The site on this target, a polyketide cyclase/dehydrase, poses a problem of mixed chemistry. Greasy side chains from helices, strands and loops lie beside charged groups and exposed backbone, so a binder must cover hydrophobic surface without stranding polar atoms. The starting design was a 63-residue minibinder that presented two helices to it. All structures and outcomes below were computed, and none was measured in the laboratory.

Target sequence: MNTVTVSRTVDASPETVRDAMRDIEPFVRSAGFDAVAVDGETVRVANDVDPASVELTLELVEDPDADLAYEQREGIFESMRTEYAVTSTADGSEVTAATTFALDVALVGDLLDATVIERQRRAELSAQFDWLEGRCESDGRGEGST

Starting binder: KKISKSKRKKIERIKEFIRELREAIKKLDKKIKNKGGNEKAKKLLFYLKAALYINVKRLEALL

Predicted complex (target, then binder):
């Protein structure tokens, strides 16, 4: 069981940041997926890596301690849950993401340090926060979301 | 192209991670071929290939 945590200060009110995160499709896509489809509480994500497609299915879940949370329903992890929380700061907001996941250790430990997966997960969360910053600053650049 | 010190460090970190991903893919592919792959190992291989694809795109966007 591994946990990756990323935090970022954003120069926008907590409500502005929360509203941006609730635009699920572009927020999830910003992690690096080519395709994102939202159907109710289900989010299907994919990258096409010839000759196959790498797919994950996520379920949005309610969590009283999180502003957004989802779990893997189908994918490569034995388990995976990601939680996002927005708190107020003096100058705006702080966004924290925590993703907790389990992989089959026998497959990973012999061939690569488990940190390879952790670094990829961290890069995904950081990219989502880059998107949040751009979205919350986009008033001067034009329209960002639906 | 003028590149800030911070941006140059980000580029170098991504390049290093791309190298690590290529090595991990190579080792896993070899293990699958040698021992016969199970479905979890094959899914992990494709996940690593997707991660490589994402990071190559990120690098290209910075250059």
């Amino acid at each position: 069981m591994n946990t990756v945590t990323v935090s970022r200060t954003v120069d926008a009110s907590p409500e502005t940041v929360r509203d941006a995160m609730r635009d699920i499709e572009p927020f999830v896509r910003s992690a690096g997926f080519d395709a994102v489809a939202v159907d109710g509480e289900t989010v299907r994500v994919a990258n096409d890596v010839d000759p196959a497609s790498v797919e994950l299915t996520l379920e949005l879940v309610e969590d009283p301690d999180a502003d957004l949370a989802y779990e893997q329903r189908e994918g490569i992890f034995e388990s995976m849950r990601t939680e996002y929380a927005v708190t107020s700061t003096a100058d705006g907001s702080e966004v924290t993401a925590a993703t907790t996941f389990a992989l089959d250790v026998a497959l990973v430990g012999d061939l690569l340090d488990a940190t390879v997966i952790e670094r990829q997960r961290r890069a995904e969360l950081s990219a989502q926060f880059d998107w949040l910053e751009g979205r919350c600053e986009s008033d001067g650049r034009g329209e960002g979301s639906t | 192209k003028k590149i800030s010190k911070s941006k140059r460090k980000k580029i170098e970190r991504i390049k290093e991670f791309i190298r690590e991903l290529r090595e991990a893919i190579k080792k896993l592919d070899k293990k699958i071929k040698n021992k016969g792959g199970n479905e979890k190992a094959k899914k992990l291989l494709f996940y690593l290939k997707a991660a490589l694809y994402i990071n190559v795109k990120r690098l290209e966007a910075l250059l």

## Round 1: Ala50 and Lys57

The binder's Ala50, which lay against the target's Val54, was changed to Ser, and Lys57, salt-bridged to the target's Asp34, to Leu. The variant ranked worse than the starting baseline. Ser50 kept its contact, but Leu57 only grazed the aspartate, so the lost charge pair may have contributed.

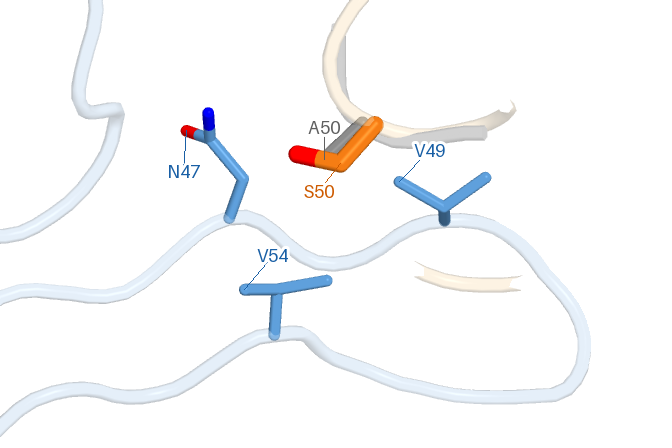
Ala50 to Ser near the target's Asn47, Val49 and Val54, with the old side chain gray, the new one orange and target residues blue. The close-ups each come from a single predicted structure, whose polar contacts are dashed; only those that persist from model to model count as bonds in the text.

## Round 2: Leu44 and Tyr47

Leu44 to Gln altered a contact with the target's Leu107, and Tyr47 to His one with its Ile76 and Ile117. Together they were predicted to destabilize the complex severely. No reliable binding geometry emerged; more polar side chains plausibly suited these greasy partners poorly.

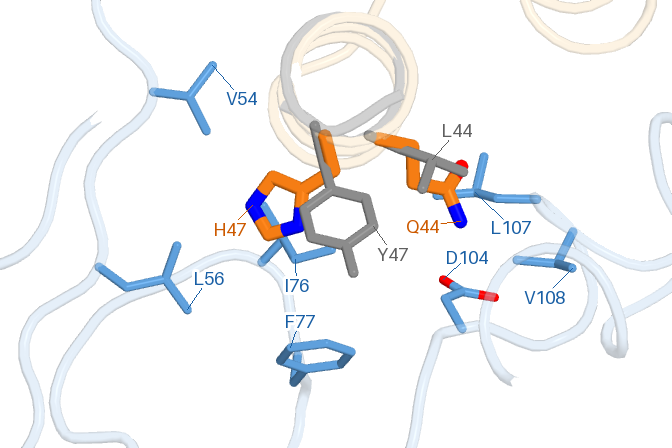
Tyr47 to His and Leu44 to Gln, laid onto the earlier pose, near the target's Ile76, Phe77 and Leu107.

## Round 3: Tyr47 and Lys49

Tyr47 to Glu came with Lys49 to Ser, at a residue resting on the target's Val49. The pair ranked far worse, and the binder's placement was uncertain. A carboxylate beside the target's isoleucines would be costly to bury, although the serine might share the blame.

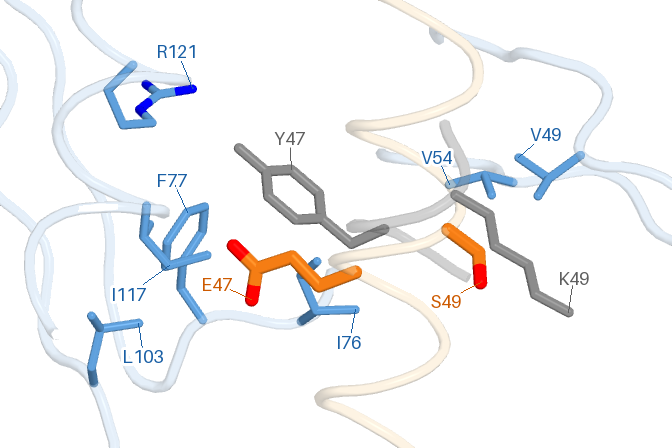
Tyr47 to Glu and Lys49 to Ser near the target's Val49, Ile76 and Ile117.

## Round 4: Leu48, Lys49 and Lys57

Leu48 to Met, Lys49 to His and Lys57 to Met replaced residues that met the target's Leu112, Val49 and Asp34, respectively. The set was predicted to impair binding. His49 lay against the target's Pro51 and Ala52, but Met48 merely brushed its Ile117 and Met57 found no stable partner. The binder's Tyr53 also left Asp34, and these losses apparently outweighed gains elsewhere.

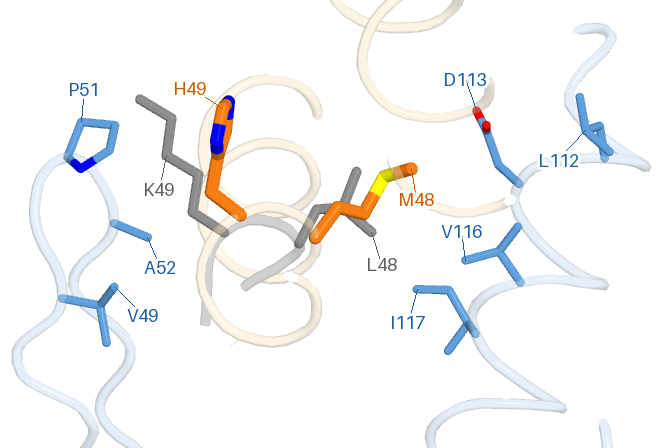
Lys49 to His and Leu48 to Met near the target's Val49, Pro51, Ala52, Leu112 and Ile117.

## Round 5: Asn38 and Ala51

Asn38, a loop residue without lasting target contact, became Ser, and Ala51, next to the target's Gln120, became Tyr. These changes were predicted to be harmful. Tyr51 kept that contact and hydrogen-bonded to the target's Glu124, but the binder's Lys10, Tyr47 and Tyr53 each lost an interaction. The ring may have crowded the interface.

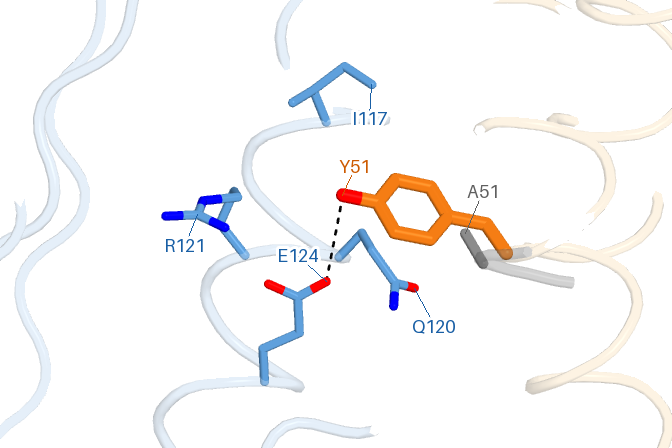
Ala51 to Tyr near the target's Gln120 and Glu124.

## Round 6: Phe17, Ala51 and Arg58

Phe17, spanning the target's Val116, Arg119 and Gln120, was changed to Tyr, alongside Ala51 to Val and Arg58 to Leu. The arginine had touched the target's Ala123 and hydrogen-bonded to its Ala31 backbone. The variant ranked far worse. Without a dependable pose, there were no contacts to explain why.

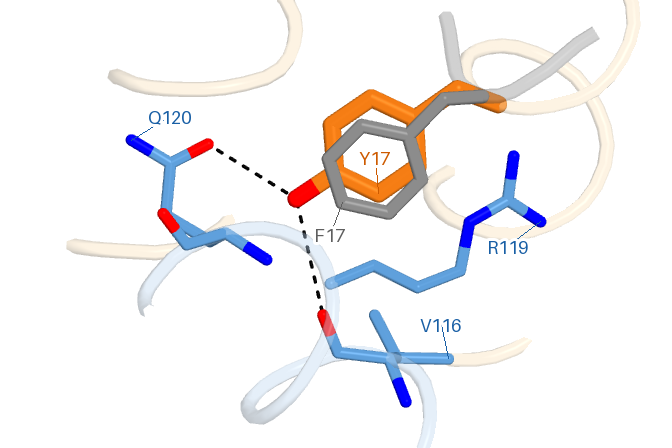
Phe17 to Tyr near the target's Val116, Arg119 and Gln120.

## Round 7: Phe17, Tyr53 and Arg58

Phe17 to Asp and Arg58 to Asn accompanied Tyr53 to Val, at a residue hydrogen-bonded to the target's Asp34. The combination was predicted to destabilize the complex. Asp17 paired with the target's Arg119, but Val53 and Asn58 made no persistent contacts. One salt bridge probably could not replace so much packing and hydrogen bonding.

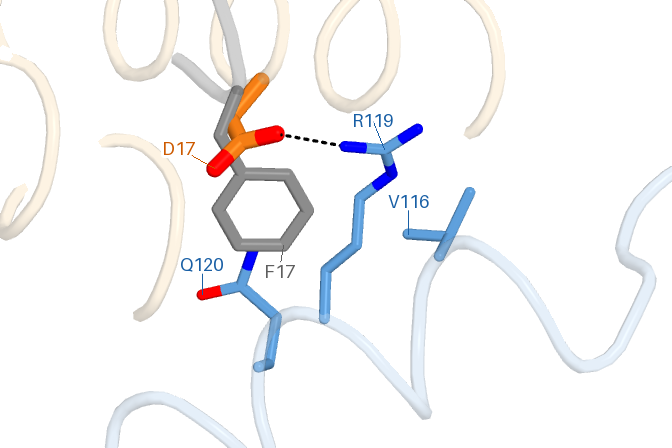
Phe17 to Asp near the target's Val116, Arg119 and Gln120.

## Round 8: Phe17, Lys43 and Lys49

Phe17 to Glu was combined with Lys43 to Arg and Lys49 to Val; the lysines had skimmed the target's Ile76 and rested on its Val49, respectively. The result ranked worse, with no trustworthy pose. Like the Tyr and Asp variants, it was consistent with position 17 preferring a nonpolar ring, without proving it.

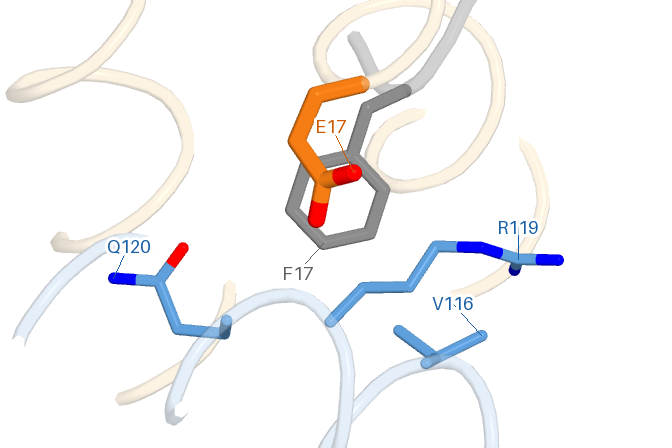
Phe17 to Glu near the target's Val116, Arg119 and Gln120.

## Round 9: Phe46 and Arg58

Phe46, on the target's Ala52, became Val, and Arg58, at its Ala31 and Ala123, became Tyr. The pair was predicted to improve binding greatly and became the baseline. Val46 met the target's Val54, while Tyr58 kept the backbone hydrogen bond and covered the target's Ala31, Ala123 and Ala127. Tyrosine offers both the reach to that backbone and a flat face for alanines, which Leu and Asn lack, but the smaller residue at 46 could equally have improved the fit.

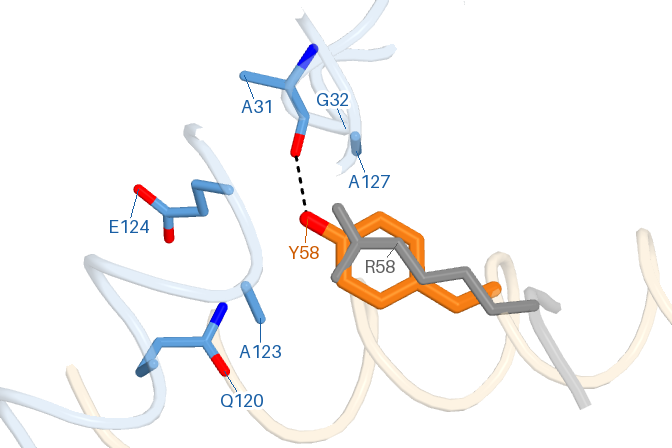
Arg58 to Tyr near the target's Ala31, Ala123 and Ala127.

## Round 10: Ala24 and Lys57

Ala24 to Phe enlarged a residue touching the target's Leu112. Lys57 to Tyr replaced one engaging the target's Asp34 and Gly32 backbone. The variant ranked worse than the baseline. Phe24 reached no additional partner and Tyr57 held none, so the lysine's polar contacts were perhaps missed, as with Leu and Met.

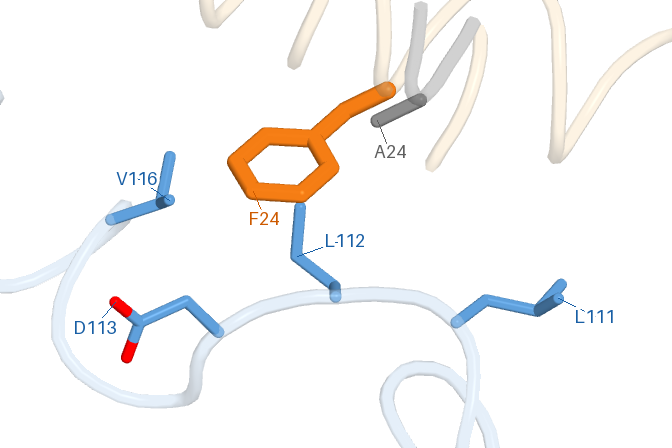
Ala24 to Phe near the target's Leu111, Leu112 and Val116.

## Round 11: Glu20, Lys31 and Leu44

The changes were Glu20 to Met, Lys31 to His and Leu44 to Trp. Glu20 had paired with the target's Arg119 while sitting near its like-charged Asp113, Lys31 had by now no regular partner, and Leu44 touched the target's Val108. The set was predicted to stabilize the complex and was carried forward.

The binder shifted, and Trp44 nestled among the target's Ile76, Phe77, Leu103, Leu112 and Ile117, hydrogen-bonding to the Ile76 backbone. Met20 met the target's Val116, and His31 its Leu111. An indole suits a greasy pocket with an exposed carbonyl, though relief of charge repulsion at position 20 may also have helped.

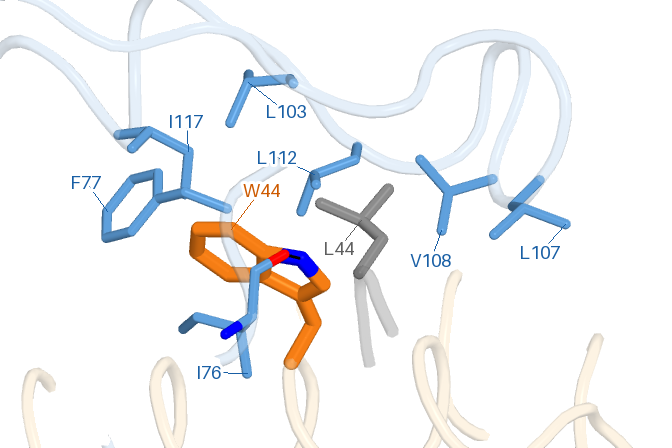
Leu44 to Trp near the target's Ile76, Phe77, Leu103, Leu112 and Ile117.

## Round 12: Lys2 and Ile54

Lys2, which had no stable target contact, and Ile54, which lay on the target's Gly32, both became Asn. The pair was predicted to be helpful and formed the next baseline. Asn2 remained unengaged, whereas Asn54 hydrogen-bonded to the Gly32 backbone. Glycine leaves its backbone accessible, making an amide a plausible partner, although neither change was tested alone.

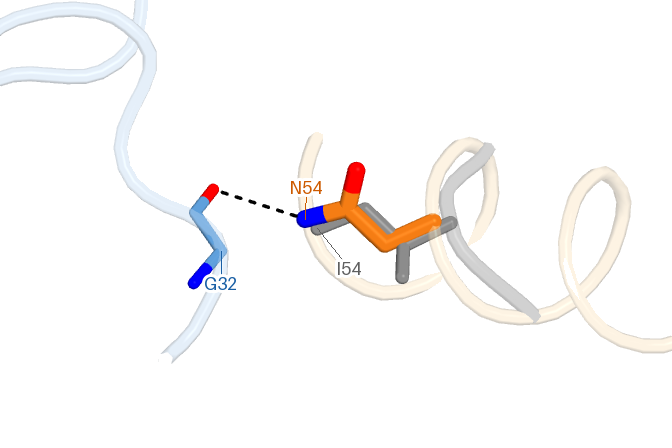
Ile54 to Asn near the target's Gly32.

## Round 13: Met20 and Val46

Met20, now only grazing the target's Val116 and Arg119, became Leu. Val46, seated against the target's Val49, Ala52, Ser53 and Val54, became Met. The variant ranked worse. Leu20 stayed marginal, Met46 retained only Val54, and the binder's Lys43 lost its hold on that strand. As with the original Phe, a larger side chain seemed to fit less well.

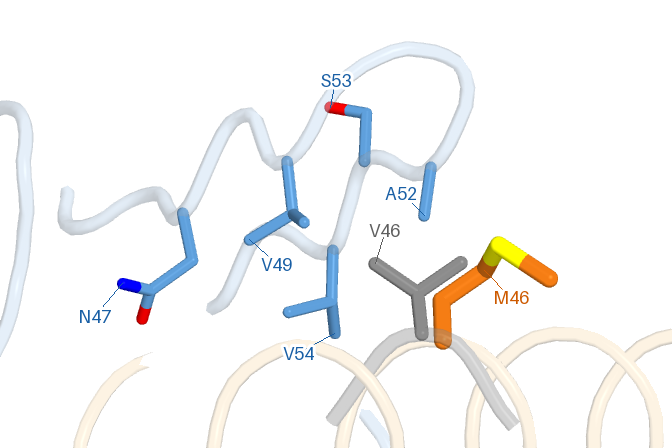
Val46 to Met near the target's Val49, Ala52, Ser53 and Val54.

## Round 14: Leu21 and Tyr58

Leu21 to Phe and Tyr58 to Lys changed residues that now just reached the target's Val116 and Asp130, respectively. They were predicted to impair binding severely. Lys58 found no partner. Phe21 pressed against the target's Val116 and Gln120, but the binder's Phe17 lost Val116 and its Arg13 lost a backbone hydrogen bond to the target's Arg119, suggesting that the new ring displaced its neighbors.

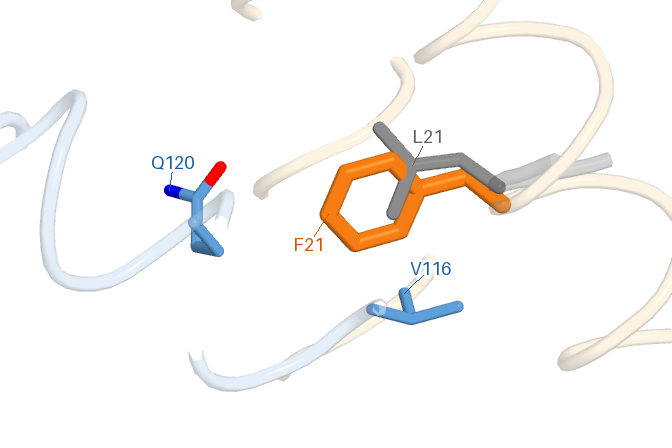
Leu21 to Phe near the target's Val116 and Gln120.

## Round 15: Leu21, Lys35 and Trp44

Leu21 to Phe was joined by Lys35 to Glu, at a residue with no lasting contact, and Trp44 to Ile, in the target's hydrophobic pocket. The variant ranked far worse. Glu35 stayed unengaged, Ile44 only skirted the pocket, and Phe21 again appeared to displace the binder's Phe17 and Arg13. Both crowding and an underfilled pocket probably contributed.

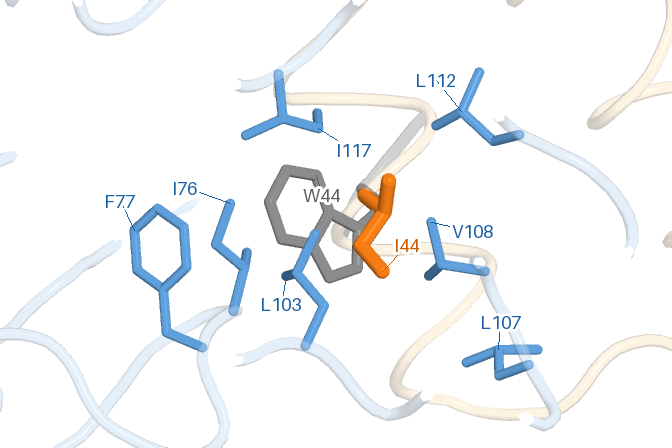
Trp44 to Ile near the target's Ile76, Phe77, Leu107 and Leu112.

## Round 16: Lys42, Lys43 and Trp44

Trp44 to Ile recurred with Lys42 to Ile and Lys43 to Glu. Lys42 had no steady partner, whereas Lys43 lay across the target's Val54 and Ile76 and hydrogen-bonded to its Ser53 backbone. The changes were predicted to be harmful. Ile42 added no contact, Glu43 scarcely reached the target, and Ile44 held only Ile76. Neither Glu nor Ile can donate a side-chain hydrogen bond, which may explain part of the loss.

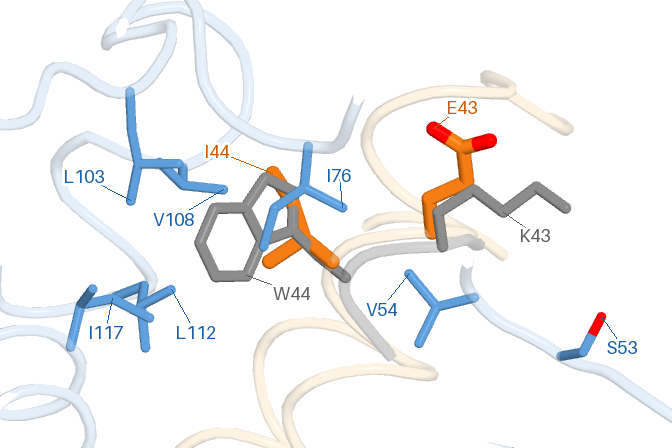
Trp44 to Ile and Lys43 to Glu near the target's Ser53, Val54 and Ile76.

## What the predictions favor

The best design came from round 12 and ranked far better than the start, with a confidently predicted interface. It carried Asn2, Met20, His31, Trp44, Val46, Asn54 and Tyr58.

Final binder: KNISKSKRKKIERIKEFIRMLREAIKKLDKHIKNKGGNEKAKKWLVYLKAALYNNVKYLEALL

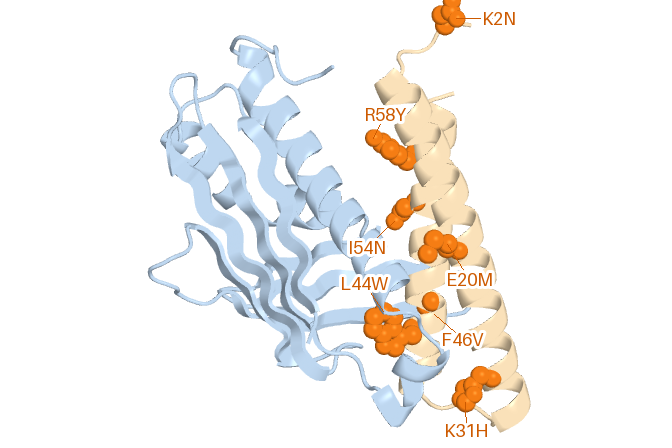
The final complex, with the target pale blue, the binder pale orange and side chains that differ from the start as orange spheres.

Since changes always came in groups, preferences at single positions remain inferences. The predictions favor a large aromatic hydrogen-bond donor at binder position 44, filling the pocket around the target's Ile76 and Phe77. They favor Tyr47 between the target's Ile76 and Glu124, compact Val46 against its Val49 to Val54 stretch, and Phe17 across its Val116, Arg119 and Gln120. Around this core, donors at binder positions 43 and 54 suit the target's exposed backbone. Tyr58 and Lys57 also seem worth keeping, although neither held a firm contact in the final model.

The predictions disfavor added bulk at binder positions 21, 46 and 51, more polar replacements at 17 and 47, and shrinking Trp44. A new contact appeared to be of little value when it cost neighboring residues theirs.